# An antibody Fv against a RelE/ParE family toxin

The target is a type II toxin-antitoxin system toxin of the RelE/ParE family, from Bacteroidota. The site spans its N-terminal strand, the helices that follow, and part of a strand near the C-terminus.

Target sequence: MPVNVIYNKKFLKDLALLPSKQRIKVEKLVFQEIPAYEHLSEIKNLKKLQGYELYFRIRVGDYRIGLKIENQNLVFERILHRKDIYNLFP

Starting Fv: VH: QVQLQESGPGLVKPSETLSVTCTVSGGSSSARYSYWGWIRQPPGKGLEWIGSILSREKPKYNPSLKSRVTISVDTSKNQFSLKLSSVTAADTAVYYCARIDIDLSDNEDDYVNFNFDHWGQGTLVTVSS VL: DIQMTQSPSTLSASVGDSVTITCRASQSILDFLAWYQQKPGKAPKLLIYKASTLESGVPSRFSGSGSGTEFTLTISSLQPDDFATYYCQQYLFYPFTFGQGTKLEIK

In silico complex, binder last:
């Protein structure tokens, strides 16, 4: 079953502030690649956050995409530097 | 402030390609992300979503039309285009372009809403011999 | 595809009445539902998004409610300007789909 992709406004704000090279890479990943996937297992570098049932992150270089996955809804919540994400997300 | 205007051929013969262009005018938008769509309405019938594009990503198409439809953006001309190939009388409709600018000015923990708040006036395309 | 079903298909009412239009989704769309108003020869106009959030400039006599699969648009104290066709739209699942419309006619 294809996942349903939802974007938090905070996620798009975070994305807009990324350095250009990383922003383009993340935009392709979250707007083109992931929404076309049939299964969550196709998402590379996806890890569940320790201590949370529904929260995950995707590693993209020095950045981490914070997301919530509930049922078939994949919600892009934040993009933070690796040193910040575990303090600020969720 | 932003104005959308469709222009199209009025009449297209069966089996040919229908082409409609949406021209964006008015004030400038500072939104980094805009969602653009094509919607059609056959005479006396309801609305059908044809396809959409977010911020110049690959278009998403209605599966019922996917093999026949192409959506493209020309940023140098501020134009958003639709092509529908191999048309029949069933493709006779008013064709609307529509859009929403994604407002990132607030800090609300809120989801992006891909509803359309700006519409062109529509252009009728008739498929007839 | 998510089928959106509106009821009634046609509704007759008088100025000053309150009316309710229902929209049902074939599976849960959470609150990702919009309502549009369309007058003859004109493009649709957004009234409500996120099931219940009123678009800027829309009169407060319009209200929306619901989540999941069942949604309503209520128009209180109908004005002459409110006689039009109303469409719901889901925007959670690809492809986005509209209800078949509800025509609100003057009695």

All structures and binding outcomes here are computed, and none has been measured. Numbering is sequential along each chain. Binder residues are marked VH or VL, and unmarked residues belong to the target. Each mutant is built on the current lead, initially the starting Fv.

## CDR-H3 and its flanking contacts

Versus the starting Fv, the mutant with VH Y33H, VH D110Y and VL L92M is predicted to bind far worse. Originally, VH Y33 rests against L12, L15 and F31 and hydrogen-bonds to E27, VH D110 makes a backbone hydrogen bond with K9, and VL L92 touches I6. The mutant cannot be placed reliably, so the cause is unresolved.

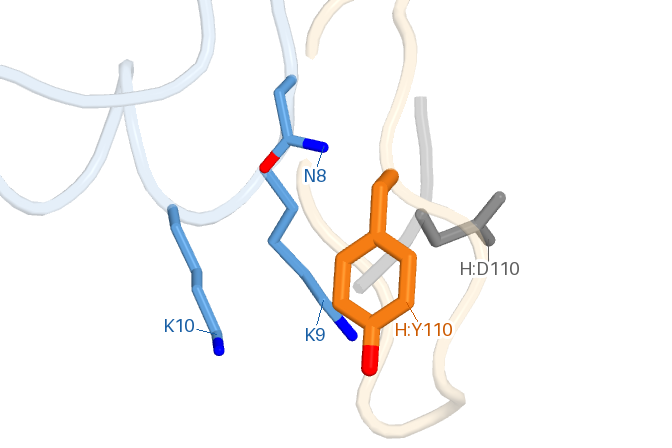
VH D110Y near N8, K9 and K10, with the old side chain gray, the new one orange and target residues blue. These views use one predicted model apiece and draw its polar contacts as dashes; only those that persist from model to model count as bonds in the text.

What VH L54F, D109N and Y111G do to predicted binding is weaken it sharply. VH L54 normally contacts F31, VH D109 hydrogen-bonds to N8, and VH Y111 covers I6, N8 and V75. No dependable complex emerges. Glycine removes a ring and loosens the backbone, a plausible cost that is not isolated here.

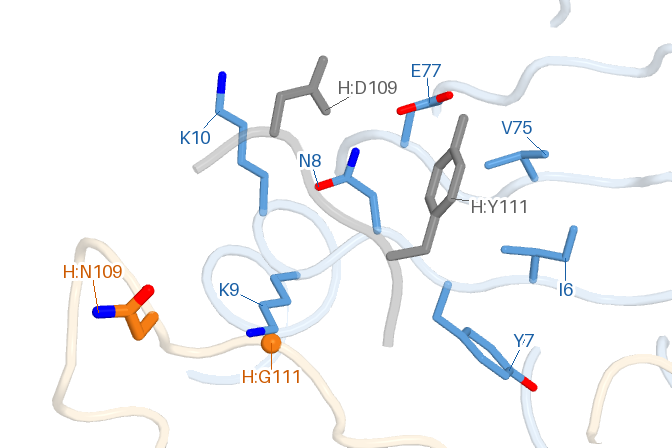
VH Y111G and D109N, overlaid on the earlier pose, near I6, Y7, N8, K9, V75 and E77.

Computationally, the binder carrying VH D103T and VL L92F compares very unfavorably with the current lead. The aspartate only grazes K9, while the leucine lies against I6. A rigid phenyl ring may fit poorly there, but the mutant's pose is too uncertain to tell.

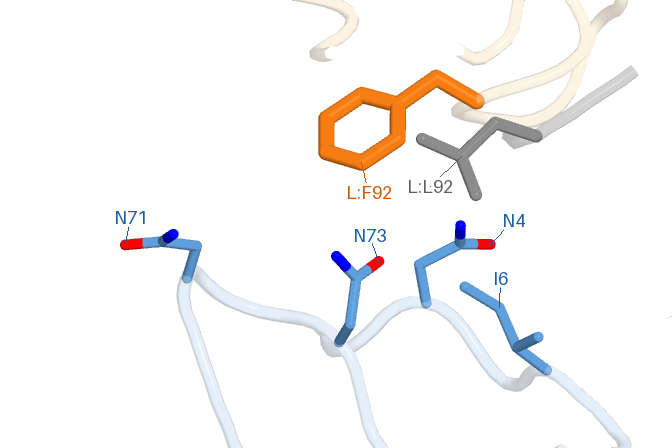
VL L92F near N4, I6, N71 and N73.

VH N107T is predicted to bind worse than the current lead. The asparagine hydrogen-bonds to K13, whereas threonine simply lies against K9, K10 and K13. VH D106 also loses its backbone hydrogen bond to K13. Although VH Y111 gains a hydrogen bond to E77, the result suggests that polar contacts with K13 matter more than the added packing.

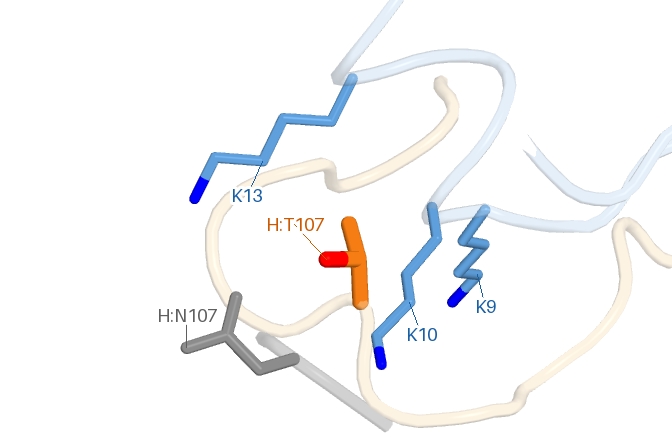
VH N107T beside K9, K10 and K13.

## The margins of the site

Together, VL D31N and F93R strengthen predicted binding, and this mutant becomes the current lead. VL position 31 has no persistent target contact in either form, and the arginine sits against N4 as the phenylalanine did. Arginine may suit this polar edge, but the contacts do not explain the gain.

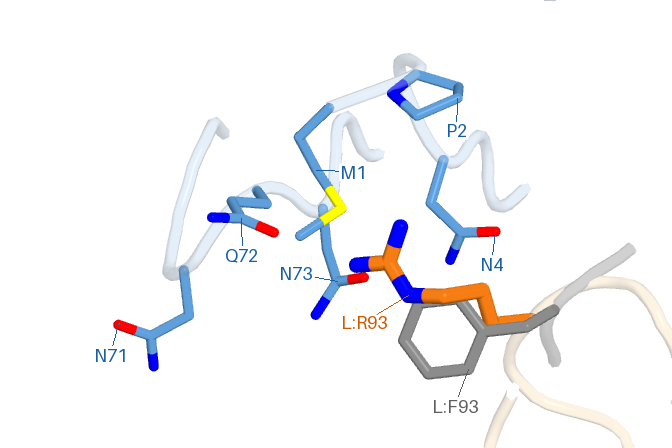
VL F93R near M1, P2, N4, Q72 and N73.

The binder carrying VH K60T and VL L54R compares favorably in the modelling, and both mutations are kept. The threonine gives up a faint contact with P35, and VL position 54 stays clear of the target. Any benefit is probably indirect: VH D103 gains a backbone hydrogen bond to K9 and VH L104 packs against K13, while VH R56 and VL L92 lose backbone hydrogen bonds to Q32 and N4, respectively.

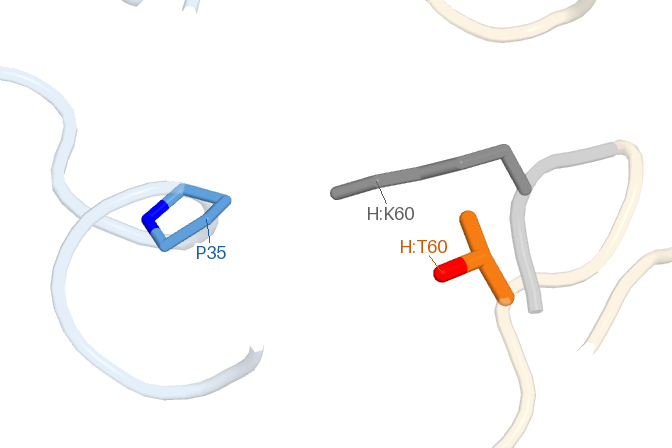
VH K60T near P35.

Against this new lead, VH L54Y with D109Q is expected to bind worse. The tyrosine retains the leucine's contact with F31. VH D109, however, now forms a salt bridge with K9, and neutral glutamine merely brushes N8 and K10. Losing that charge pair is a likely, though unseparated, cause.

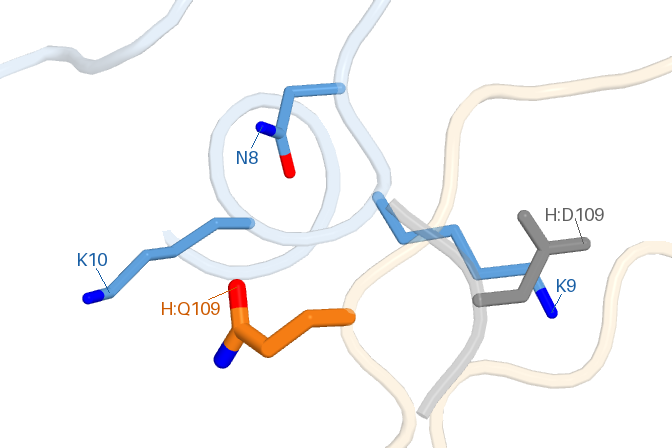
VH D109Q beside N8, K9 and K10.

## Aromatic positions in both chains

The effect of VL F32V with R93M is a large drop in predicted binding. Valine loses the phenylalanine's contact with I6, perhaps because it is too short. Methionine settles against N73, whereas arginine lightly touched P2, N4 and Q72. The pose shifts, separating VH F114 from Y7, VH L104 from K9 and VH K58 from Q32.

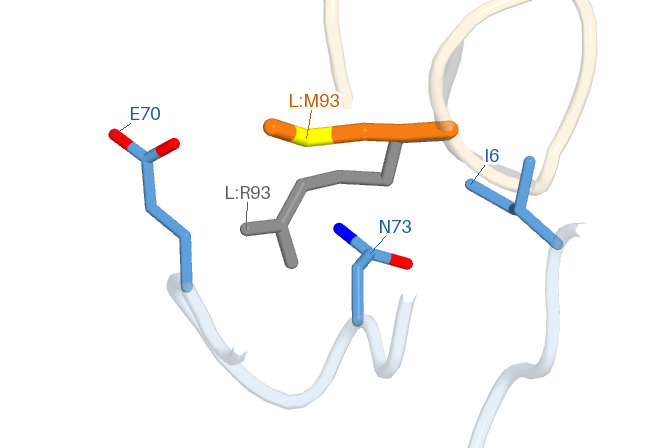
VL R93M, with the old binder overlaid on the new pose, near I6, E70 and N73.

Computationally, the mutant carrying VH Y33L and F114N also fares far worse than the current lead. VH Y33 contacts L12, E27 and F31, and VH F114 contacts Y7. Leucine cannot hydrogen-bond to E27, and asparagine offers little nonpolar surface. Either loss could matter, but no trustworthy pose is available to distinguish them.

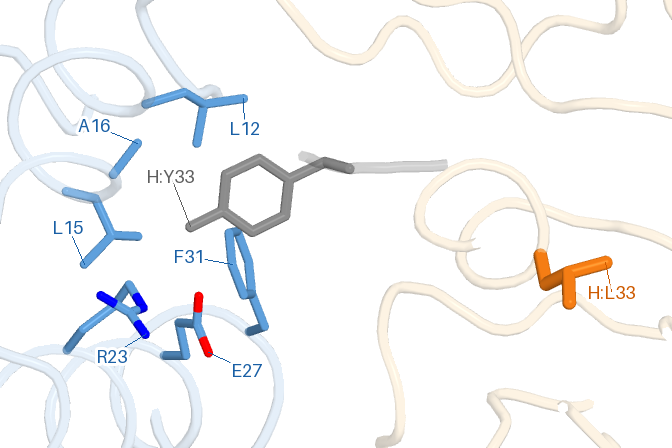
VH Y33L, overlaid on the earlier pose, near L12, L15, A16, R23, E27 and F31.

Versus the current lead, VH Y35L is predicted to bind better, and it is carried forward. Neither side chain makes lasting contact with the target, so contacts offer no explanation. The smaller residue might alter how the neighboring loops settle.

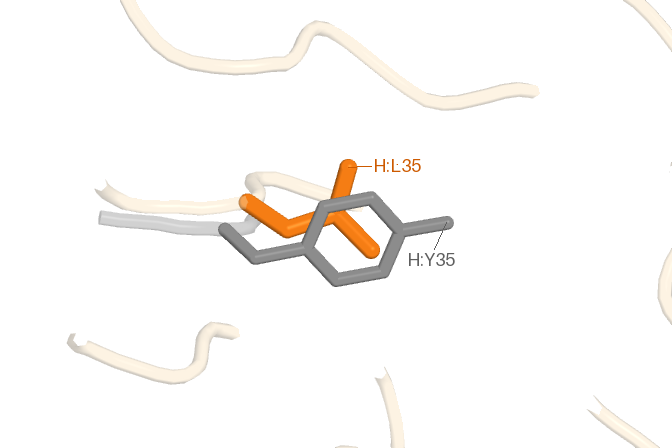
VH Y35L, with no target residue close enough to draw.

## The helical face and the N-terminal strand

VH E57H, VH K58T and VL L92I together strengthen computed binding, giving a new lead. VH E57 touches F31 but lies close to the like-charged E27. Histidine instead hydrogen-bonds to E27 and packs against I24 and K28. The threonine extends the lysine's Q32 contact to E27, K28 and F31, while the isoleucine preserves contacts with N4 and I6. VH P59 also gains a backbone hydrogen bond to Q32. Relieved repulsion and closer packing plausibly contribute, though no mutation is tested alone.

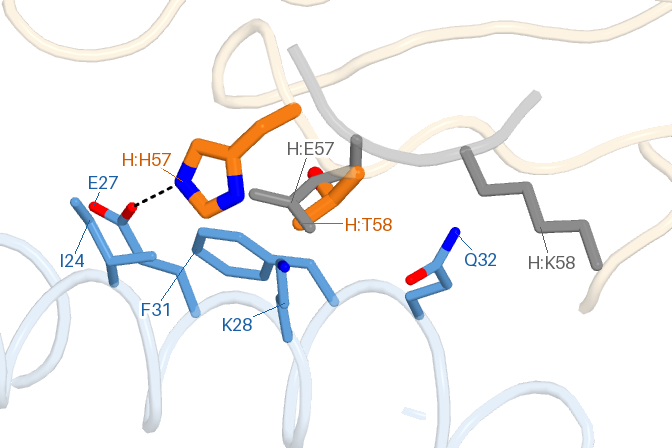
VH E57H and K58T against I24, E27, K28, F31 and Q32.

In the modelling, the binder carrying VH N107R, V112L and F114W compares unfavorably with the current lead. Arginine only skims K13, much as asparagine skimmed K9 and K13. Leucine keeps the valine's backbone hydrogen bond with Y7 and its packing on Y7 and L12, and tryptophan still meets Y7. However, VH H57 and T58 both lose K28, suggesting that extra bulk may unsettle CDR-H2.

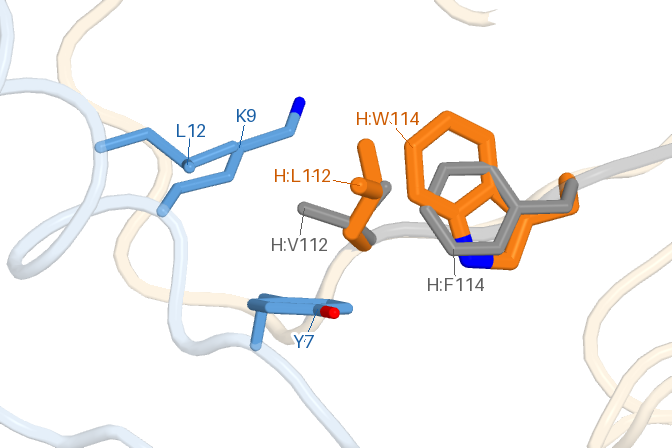
VH V112L and F114W near Y7, K9 and L12.

The mutant with VH L54F, VH D110T and VL F32Y is likewise predicted to bind worse. The mutated positions retain their respective contacts with F31, the K9 backbone and I6, and VH F54 adds E27. Yet VH Y33 stops packing against E27 and F31, and VH H57 leaves K28. The new ring at VH position 54 may crowd its neighbors.

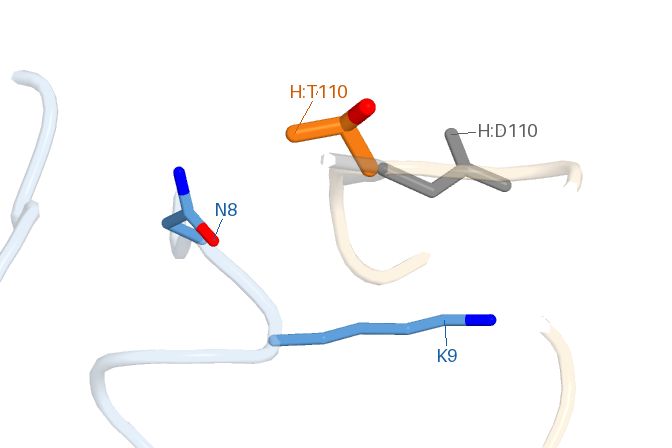
VH D110T beside N8 and K9.

## Contacts near K13, R23 and Q72

What VH L104D, VH D106Q and VL Q27R do to modelled binding is weaken it greatly. VH L104 lies across K9, L12 and K13, but aspartate scarcely reaches K9. The backbone hydrogen bond from VH D106 to K13 disappears, and VL Q27's hydrogen bond to Q72 becomes a glancing contact. Nearby lysines apparently do not guarantee that an acid can replace nonpolar packing.

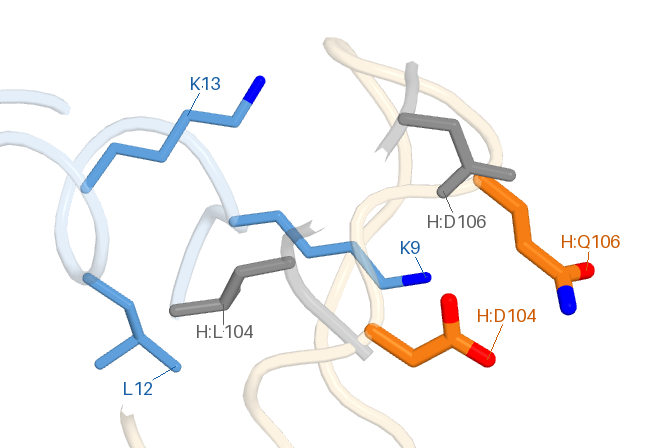
VH L104D and D106Q near K9, L12 and K13.

Computationally, VH R32N with VL L30F binds less well than the current lead. Asparagine removes a positive charge near R23 and contacts A16. Phenylalanine presses on N73, where leucine only brushed I6 and N73. These changes look harmless, and the contacts leave the decline unexplained.

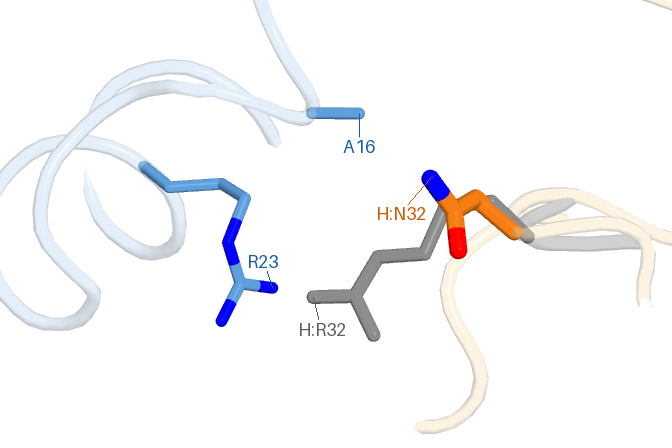
VH R32N near A16 and R23.

Versus the current lead, the mutant with VH R32M, VL Q27H and VL F32M is predicted to bind about equally well, and it is not adopted. VH M32 trades the like-charge approach to R23 for contact with A16, VL H27 loses the Q72 hydrogen bond, and VL M32 maintains contact with I6. VL I92 gains a backbone hydrogen bond with V5, so gains and losses may cancel.

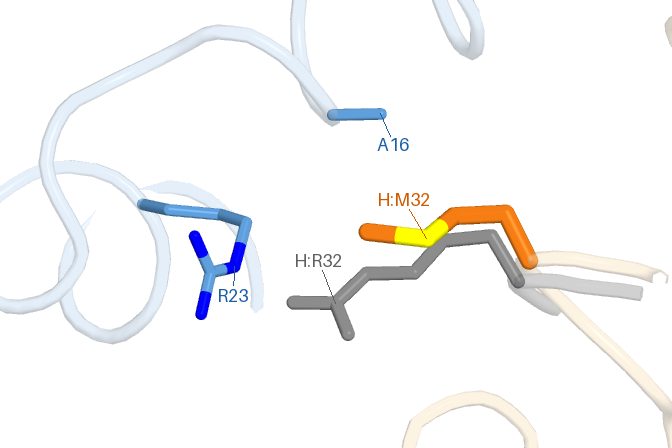
VH R32M near A16 and R23.

## The complete interface

The best design carries VH Y35L, E57H, K58T and K60T, with VL D31N, L54R, L92I and F93R. Its interface is modelled with confidence, and it is predicted to bind far better than the starting Fv.

Final Fv: VH: QVQLQESGPGLVKPSETLSVTCTVSGGSSSARYSLWGWIRQPPGKGLEWIGSILSRHTPTYNPSLKSRVTISVDTSKNQFSLKLSSVTAADTAVYYCARIDIDLSDNEDDYVNFNFDHWGQGTLVTVSS VL: DIQMTQSPSTLSASVGDSVTITCRASQSILNFLAWYQQKPGKAPKLLIYKASTRESGVPSRFSGSGSGTEFTLTISSLQPDDFATYYCQQYIRYPFTFGQGTKLEIK

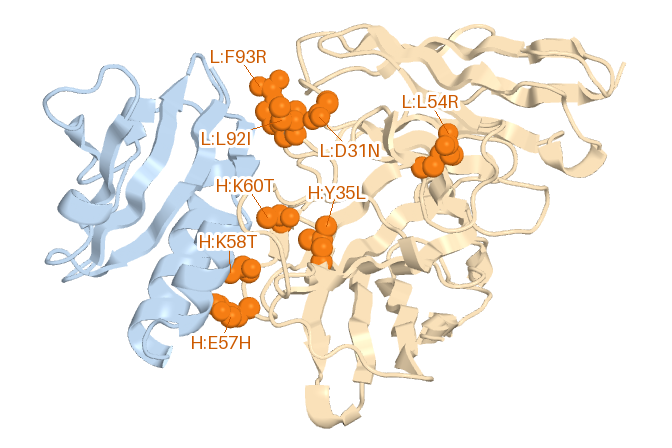
The final complex, with the target pale blue, the binder pale orange and side chains that differ from the start as orange spheres.

The predictions favor a CDR-H3 that pairs with the Y7 and K9 backbones through VH V112 and D110 and keeps a hydrogen bond to K13. Around these bonds, they favor nonpolar packing: VH L104 on L12, VH Y111 on I6 and V75, and VH F114 on Y7. On the helical face, the preferred arrangement has VH Y33 and H57 hydrogen-bonding to E27, with VH L54 and the compact VH T58 against F31. In the light chain, it has VL I92 and a sufficiently long nonpolar residue at VL position 32 covering I6, with VL R93 hydrogen-bonding to N4 and the P2 backbone.

The predictions disfavor an acid facing E27 or replacing VH L104, loss of the rings at VH positions 33, 111 and 114, and aromatic bulk at VH position 54 or VL position 92. These cautions come from combined mutations, so each remains an inference.